# Side-chain changes in a nanobody against a Streptomyces immunity 53 family protein

The target, an immunity 53 family protein from Streptomyces, or possibly one domain of it: MISNLKVLQQWYTAACDGDWEHSYGIRIETTDNPGWILSVDLARTTLCGRTCETEDQSADGSWISVKSDGIEFVAACDAGSLDRAIGCFNEFAASEPE

The starting nanobody: EVQLVESGGGLVQPGGSLRLSCAASGFNFSAFSMSWVRQAPGKGLEWVADISRDGKYIYYVDSVKGRFTISRDNAKKSLYLQMNSLRAEDTAVYYCARTFHTRRGEIVIGHRGQGTLVTVSS

Computed backbone of the complex, before any changes:
């Protein structure tokens, strides 16, 4: 299986059309929880308008919060779960359009 | 399941006071910063106040400083907003929210409740 990071890179490469990447993109940042946020701009991509909302709190203390309003995908997670957050975006992007 | 339930909204005259409460469940409340955000009629969502997970760091939007007090009780999994000297401009639906603060100062709104309406009117 291809890694979550490589799949994200492939999606990003496909989203770049010579114009999109001048105004939009992907951000990975730390938060004060502590944790991570992965943010992906969806405007003018095939994912524009696609929404989701999931919250997961595991017994081991790990957590992830995923939301898309159709113009931005955001996954926030605990400090050890960045790879999982990337996986959440990859699954979101791979879902059948409605 | 993460749940946030707001209460305490209502109709109040200018200069009056209200205390909002938020009951949290389904997550480790004491491990997260919490915010009140509000949405005035016809406006976007505005961040109002933030409190760190241990209550030591508190921030307010300038328009409410000195009038509003955010607090939390981690044992009761509850967040509060004491609102004094209310003005017509404070009229809004108030939401309790679990928030994530980036190093660039962005406030990312995670789960939020259904909101409680505060109306300040003569």
């Amino acid at each position: 299986m291809i890694s979550n990071l490589k799949v994200l890179q492939q999606w990003y490469t496909a989203a770049c059309d010579g114009d999109w990447e001048h105004s939009y993109g992907i951000r990975i940042e730390t938060t004060d929880n502590p944790g991570w946020i992965l943010s992906v701009d969806l405007a003018r991509t095939t994912l524009c308008g696609r929404t989701c909302e999931t919250e997961d709190q595991s017994a081991d203390g790990s957590w992830i919060s995923v939301k898309s309003d159709g113009i931005e995908f955001v996954a926030a997670c605990d400090a050890g779960s960045l790879d999982r957050a990337i996986g959440c975006f990859n699954e979101f992007a791979a879902s059948e359009p409605e | 399941e993460v749940q946030l339930v707001e209460s305490g909204g209502g109709l109040v005259q200018p200069g009056g006071s209200l205390r909002l409460s938020c009951a949290a469940s389904g997550f480790n409340f004491s491990a997260f910063s919490m915010s009140w955000v509000r949405q005035a009629p016809g406006k976007g969502l505005e961040w109002v106040a933030d409190i760190s997970r241990d209550g030591k760091y508190i921030y307010y939007v300038d328009s409410v400083k000195g009038r509003f007090t955010i607090s939390r009780d981690n044992a009761k999994k509850s967040l509060y907003l004491q609102m004094n000297s209310l003005r017509a401009e404070d009229t809004a639906v108030y939401y309790c929210a679990r928030t994530f603060h980036t190093r660039r100062g962005e406030i990312v709104i995670g789960h939020r409740g259904q909101g409680t309406l505060v109306t300040v009117s003569s």

The site lies on target strands bearing Ile37, Trp63, Val74 and Ala76, with a loop supplying Asp32 and Asn33. From the nanobody's third binding loop, CDR3, Phe100 rests on target Ile37, Trp63, Ser65 and Ala76, while Arg98 forms a salt bridge with target Glu55. In CDR1, Phe32 lies against target Asn33 and Trp63.

Numbering is sequential along each chain and follows no antibody scheme. All structures and binding outcomes here are computed, not measured.

## Proline in place of Arg103

This CDR3 change is expected to leave affinity about the same. Arginine and proline both only graze target Thr30, so there is little direct contact to lose, although binder Phe100 slips off target Ser65. The starting design is kept.

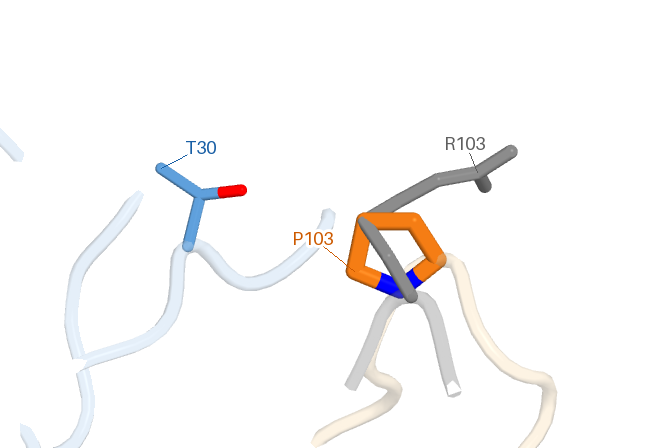
Proline (orange) in place of Arg103 (gray), with target Thr30 in blue. Dashes in these pictures mark polar contacts in a single prediction; only those that persist from model to model count as bonds in the text.

## Arginine in place of His101, tyrosine in place of Val108

Together, these CDR3 changes are expected to enhance affinity. His101 hardly reaches the target, whereas Arg101 lies against target Asp32, their backbones joined by a hydrogen bond. Tyr108 keeps valine's contact with target Ile37 and extends to Val74. Either gain could outweigh the approach of binder Asp50 to the similarly charged target Asp32. Both changes are carried forward.

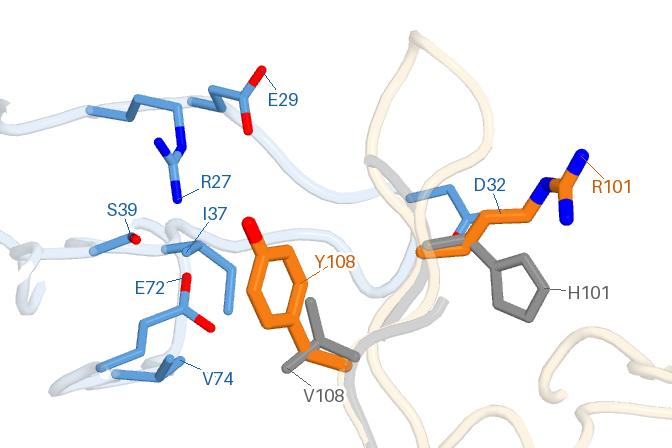
Arginine in place of His101 and tyrosine in place of Val108, with target Asp32, Ile37 and Val74.

## Isoleucine in place of Tyr108

With isoleucine here, predicted affinity roughly matches that of the best design so far. The smaller side chain holds target Ile37 but gives up Val74. Elsewhere, binder His111 gains a hydrogen bond to target Glu53, which may compensate. Tyrosine stays.

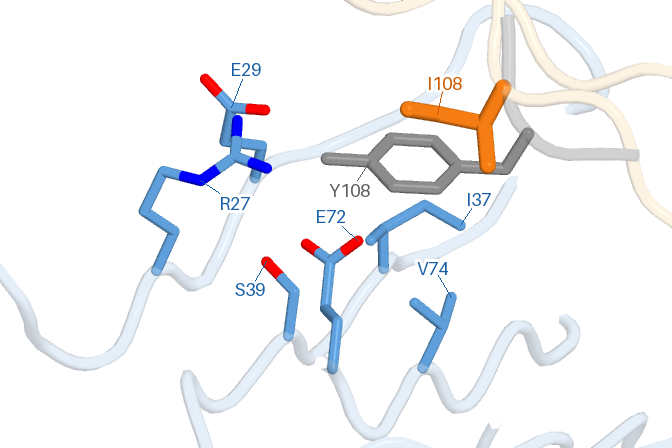
Isoleucine in place of Tyr108, with target Ile37 and Val74.

## Asparagine in place of Ser33

Asparagine at this CDR1 position is expected to enhance affinity. Serine only brushes the target loop. The longer amide side chain hydrogen-bonds to target Asp32 and settles against target Asn33, with which the residue also makes a backbone hydrogen bond. A closer fit to this polar loop is a plausible explanation, and the change is kept.

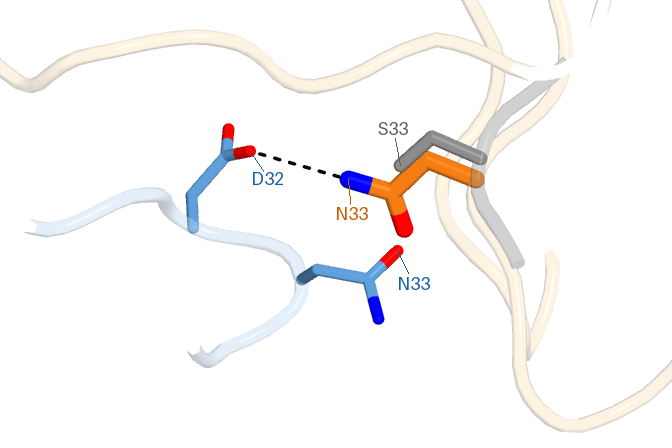
Asparagine in place of Ser33, with target Asp32 and Asn33.

## Isoleucine in place of Phe27, asparagine in place of Gly110

This mutant is expected to enhance affinity and becomes the best design so far. In CDR1, position 27 only skims target Gln57 with either residue. In CDR3, glycine scarcely meets target Lys67, but Asn110 makes a backbone hydrogen bond to it and bonds to target Ser65 as well. Hydrogen bonds around the target loop also rearrange, and neither change can be credited alone.

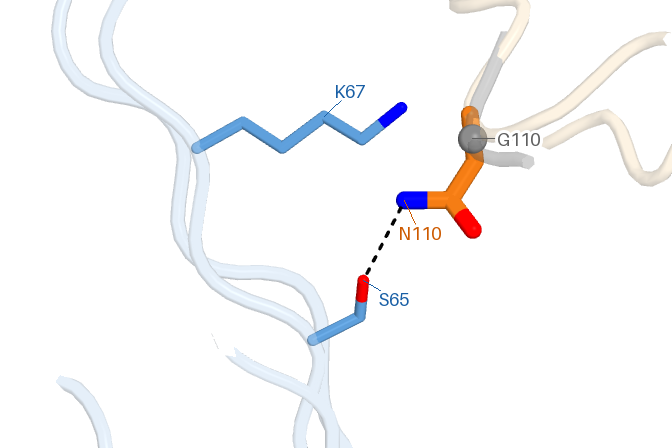
Asparagine in place of Gly110, with target Ser65 and Lys67.

## Phenylalanine in place of Tyr108

Removing the tyrosine hydroxyl is expected to reduce affinity. Both rings lie on target Ile37 and Val74, so the contacts do not explain the loss. Tyr108 is retained.

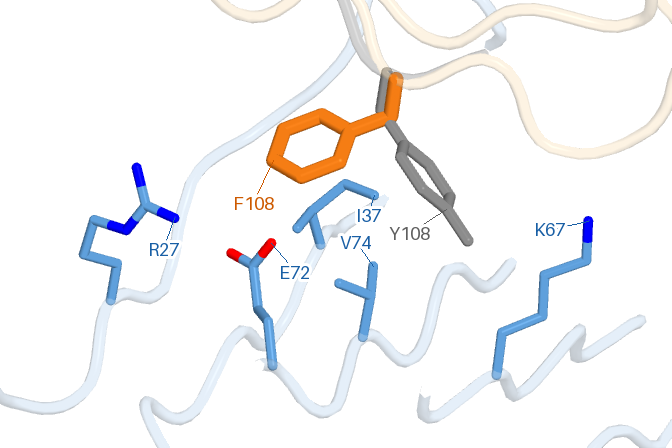
Phenylalanine in place of Tyr108, with target Arg27, Ile37, Glu72 and Val74.

## Lysine in place of Phe32, isoleucine in place of Tyr108

These changes are expected to reduce affinity greatly. Beforehand, binder Phe32 touches target Asn33, Gln57 and Trp63, and binder Tyr108 covers target Ile37 and Val74. The mutant cannot be placed reliably on the target, so its contacts are unknown. Since Ile108 is tolerated in an earlier background, suspicion falls on exchanging a packed ring for a charge. Neither change is kept.

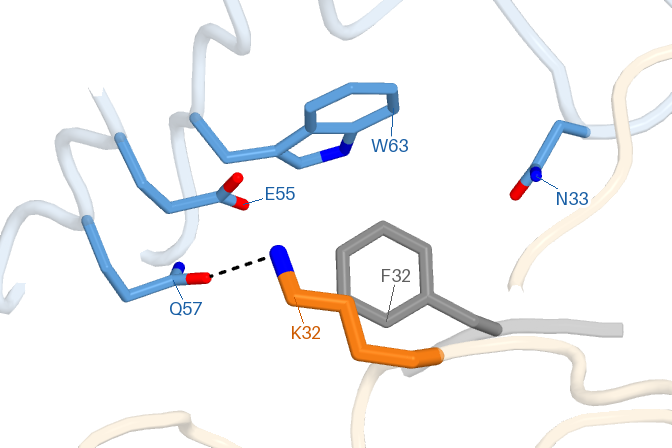
Lysine in place of Phe32, with target Asn33, Gln57 and Trp63.

## Serine in place of Asn33, tyrosine in place of Arg101

The pair is expected to reduce affinity and is set aside. Serine keeps a backbone hydrogen bond to target Asn33 but loses the packing there and the bond to the backbone of target Asp32. Tyrosine still lies against Asp32, yet cannot form the salt bridge that arginine makes in the best design so far. Both changes may loosen the hold on this loop.

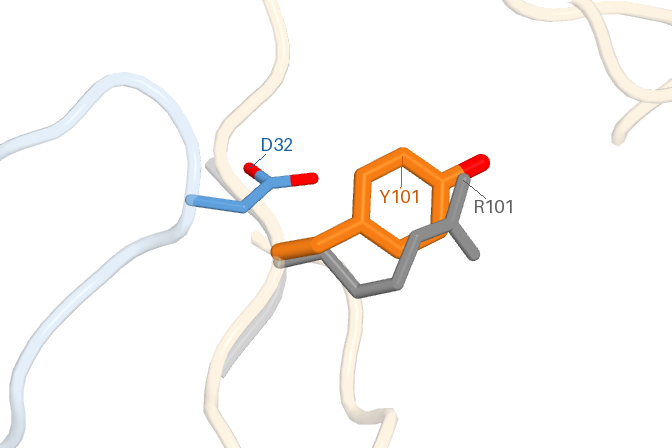
Tyrosine in place of Arg101, with target Asp32.

## Leucine in place of Phe100, glutamate in place of Arg101

A large reduction in affinity is expected for this mutant. Binder Phe100 now sits on target Thr31, Asn33, Trp63 and Ala76; leucine picks up Ile37 but loses Ala76. Glutamate preserves the backbone bonds to target Asp32 while turning a salt bridge into a meeting of negative charges. Altered packing and repulsion could both contribute, and both changes are dropped.

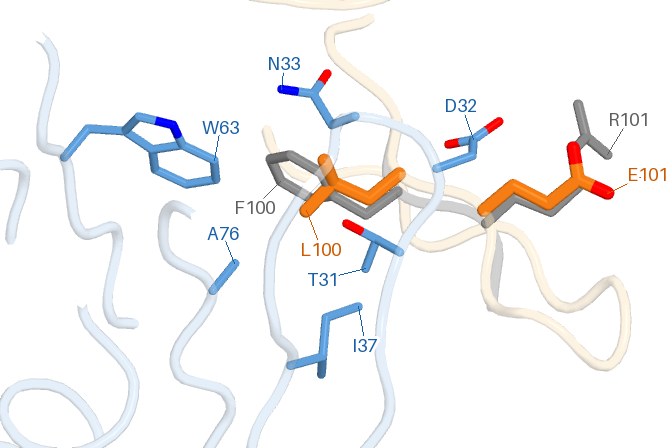
Leucine in place of Phe100 and glutamate in place of Arg101, with target Asp32, Trp63 and Ala76.

## Asparagine in place of Arg101, glutamate in place of His111

Affinity is expected to hold about level with these CDR3 changes. Asn101 keeps the backbone bonds to target Asp32 and replaces the salt bridge with a hydrogen bond. Where histidine leans on target Lys67, Glu111 forms a salt bridge, but it also nears the acidic target Glu53 and Glu55. Gains and costs may cancel. Neither change is adopted.

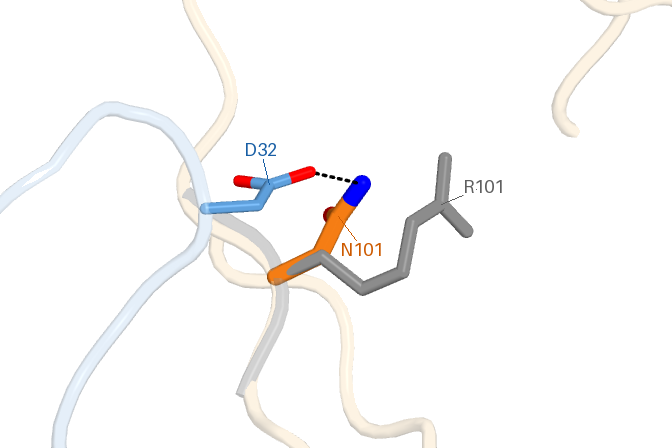
Asparagine in place of Arg101, with target Asp32.

## Methionine in place of Phe100

Methionine alone is expected to reduce affinity sharply. It retains target Thr31, Trp63 and Ala76 and trades Asn33 for Ile37, while binder Arg101 loses its packing against target Asp32. A flexible chain can evidently reach much the same residues, but probably cannot reproduce the fit of a flat, rigid ring. Phe100 stays.

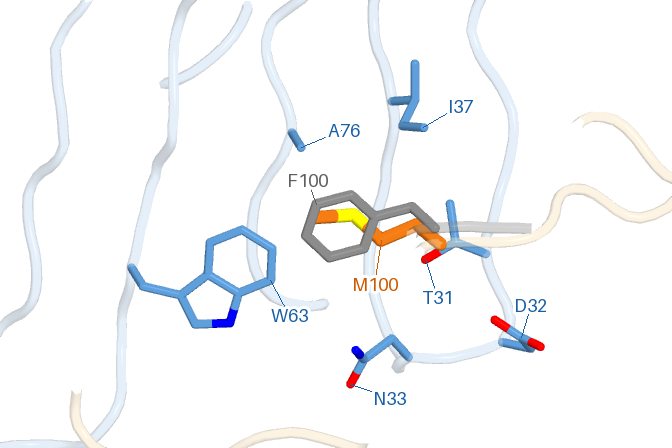
Methionine in place of Phe100, with target Thr31, Asn33, Ile37, Trp63 and Ala76.

## Isoleucine in place of Arg103

This change is expected to enhance affinity and is carried forward. Like arginine, isoleucine makes only glancing contact with target Thr30, so direct contacts offer no explanation. Elsewhere, binder Ile27 settles on target Gln57 and binder Asn33 regains a hydrogen bond to target Asp32, while some other contacts with the target loop disappear. The branched side chain may act indirectly, through the shape of CDR3.

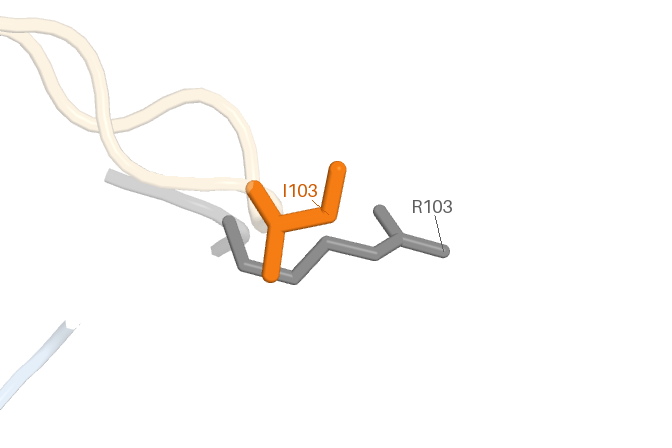
Isoleucine in place of Arg103, with no target residue near enough to be drawn.

## Methionine in place of Phe32

Here the change is expected to reduce affinity greatly. Phenylalanine spans target Gln57 and Trp63, whereas methionine touches only Trp63. Binder Ile27 also leaves target Gln57, and binder Phe100 shifts from target Thr31 to Ile37. The ring appears to support neighbouring contacts as well as its own, and it is retained.

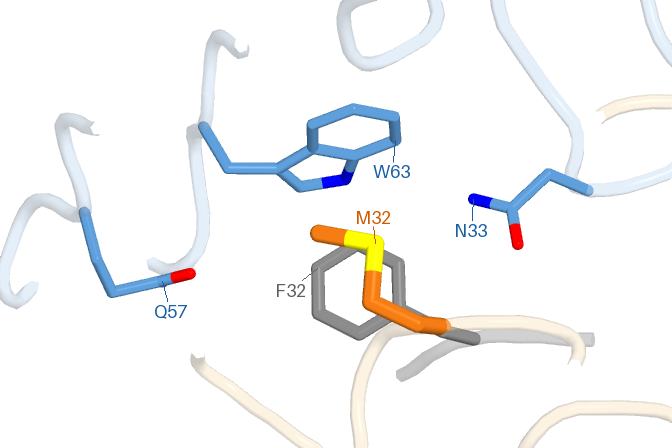
Methionine in place of Phe32, with target Asn33, Gln57 and Trp63.

## Glycine in place of Asn33, aspartate in place of Glu106

Little difference in affinity is expected from this pair. Glycine keeps the backbone bond to target Asn33 but loses the packing there and the bond to target Asp32. In CDR3, Asp106 stays near target Glu29, as glutamate does. Renewed packing of binder Arg101 on target Asp32 may compensate, so the asparagine seems dispensable in this setting. The best design so far is unchanged.

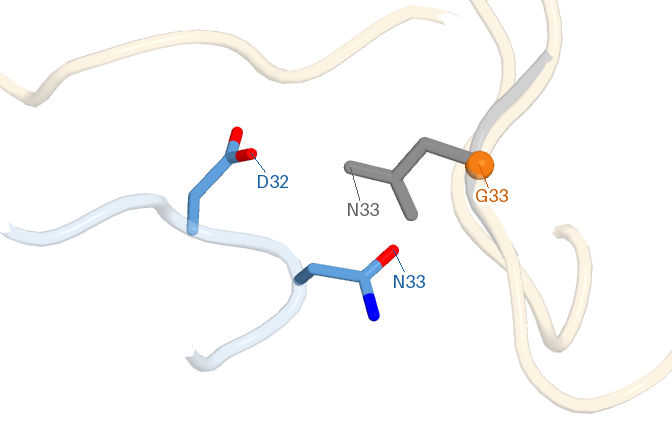
Glycine in place of binder Asn33, with target Asp32 and Asn33.

## Proline in place of Gly26, tyrosine in place of Phe100

This combination is expected to reduce affinity steeply and is discarded. In CDR1, proline loses glycine's backbone hydrogen bond to target Gln57, and binder Val2 and Ile27 come away from the target. Tyrosine keeps target Trp63 and Ala76 but exchanges Thr31 and Asn33 for Ile37. A constrained backbone, a poorly accommodated hydroxyl or both could be responsible.

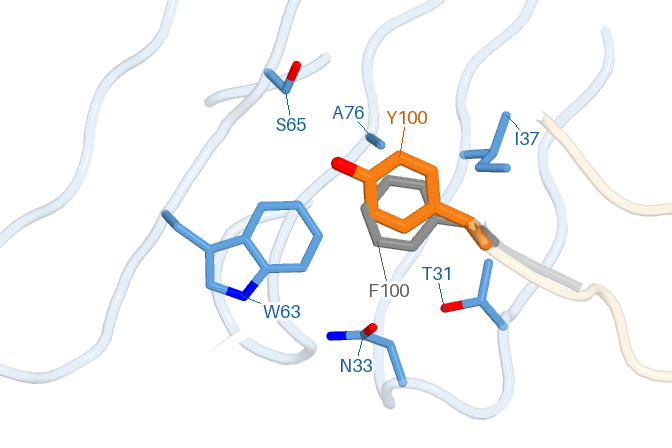
Tyrosine in place of Phe100, with target Thr31, Asn33, Ile37, Trp63 and Ala76.

## Arginine in place of Glu106

Reversing this charge leaves predicted affinity essentially unchanged. Glutamate faces the like charge of target Glu29; arginine forms salt bridges with target Glu29 and Glu72 and a hydrogen bond to Ser39. It also approaches target Arg27, and that repulsion, with the cost of drawing charged groups out of water, may offset the gains. Glu106 remains.

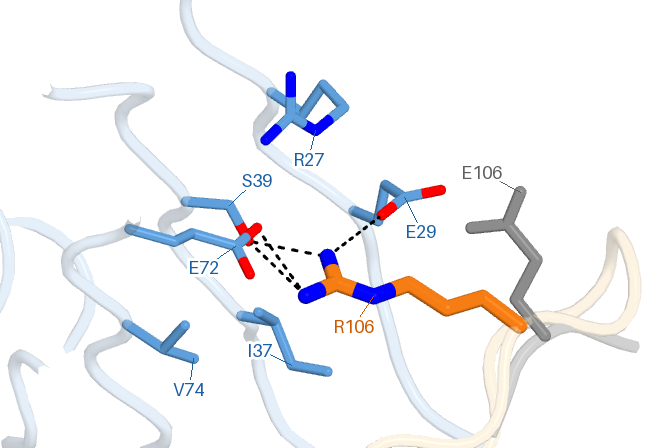
Arginine in place of Glu106, with target Arg27, Glu29, Ser39 and Glu72.

## Isoleucine in place of Phe100, lysine in place of Arg101

The mutant is expected to reduce affinity by a wide margin. Lysine preserves both the positive charge and the backbone bond to target Asp32. Isoleucine gains target Ile37 but loses Asn33 and Ala76. The missing ring is the likelier cause, given the result with Met100, though lysine is not tested alone. Neither change is kept.

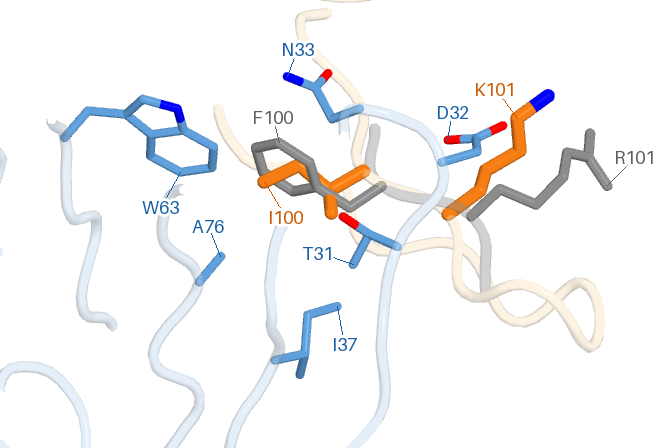
Isoleucine in place of Phe100 and lysine in place of Arg101, with target Asp32, Asn33, Ile37, Trp63 and Ala76.

## Leucine in place of Tyr108

Leucine is expected to reduce affinity, so tyrosine stays. It holds target Ile37 but not Val74, and CDR1 contacts with target Asp32, Asn33 and Gln57 lapse as CDR3 gains others. Isoleucine also loses target Val74, in an earlier background, without a predicted penalty, so that contact alone does not account for the result.

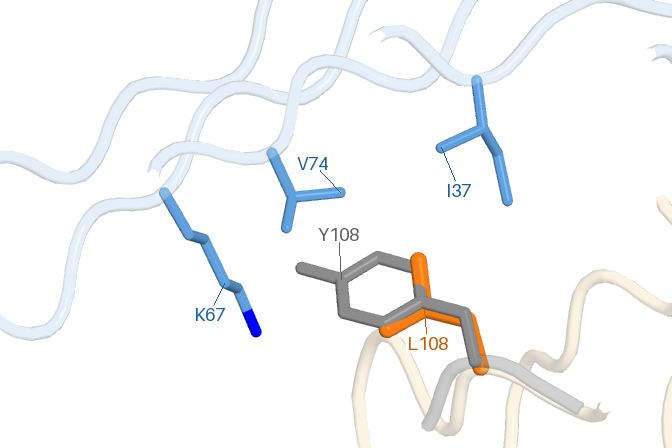
Leucine in place of Tyr108, with target Ile37, Lys67 and Val74.

## The final design

The best design overall: EVQLVESGGGLVQPGGSLRLSCAASGINFSAFNMSWVRQAPGKGLEWVADISRDGKYIYYVDSVKGRFTISRDNAKKSLYLQMNSLRAEDTAVYYCARTFRTIRGEIYINHRGQGTLVTVSS

It differs from the start by Ile27 and Asn33 in CDR1 and by Arg101, Ile103, Tyr108 and Asn110 in CDR3. Together these changes are expected to enhance affinity greatly, and the interface is predicted with confidence.

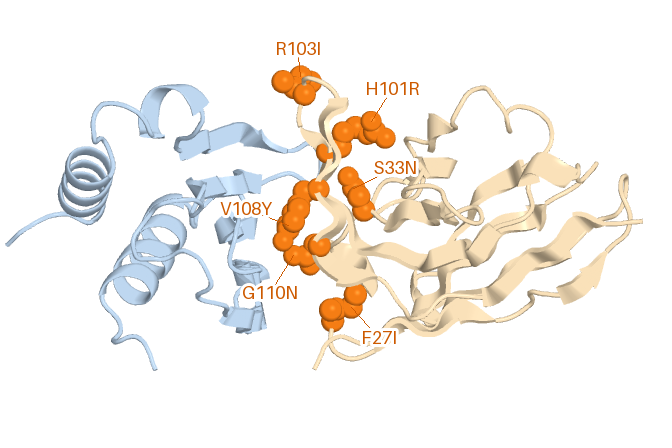
The final complex, with the target pale blue, the nanobody pale orange and side chains that differ from the start as orange spheres.

## What this target wants from a binder

Above all, the predictions favor phenylalanine at binder positions 32 and 100, both against target Trp63. Every mutant lacking either has far lower predicted affinity, including those in which methionine is the only change. At binder position 108, over target Ile37 and Val74, they favor tyrosine above phenylalanine or leucine, with isoleucine comparable in one background.

Around this core, the favored contacts are polar. Binder Asn33 and Arg101 engage the target loop at Asp32 and Asn33, binder Asn110 bonds to target Ser65 and Lys67, and binder Arg98, never varied, pairs with target Glu55. Gly33 and Asn101 are each tolerated in the binder alongside another change. Isoleucine is favored at position 103 despite minimal contact, while position 106 accepts either charge.

The predictions argue against replacing either core phenylalanine, even with another hydrophobic residue. Less firmly, because the evidence comes from paired changes, they discourage lysine at binder position 32, proline at 26 and an acidic side chain at 101, beside target Asp32.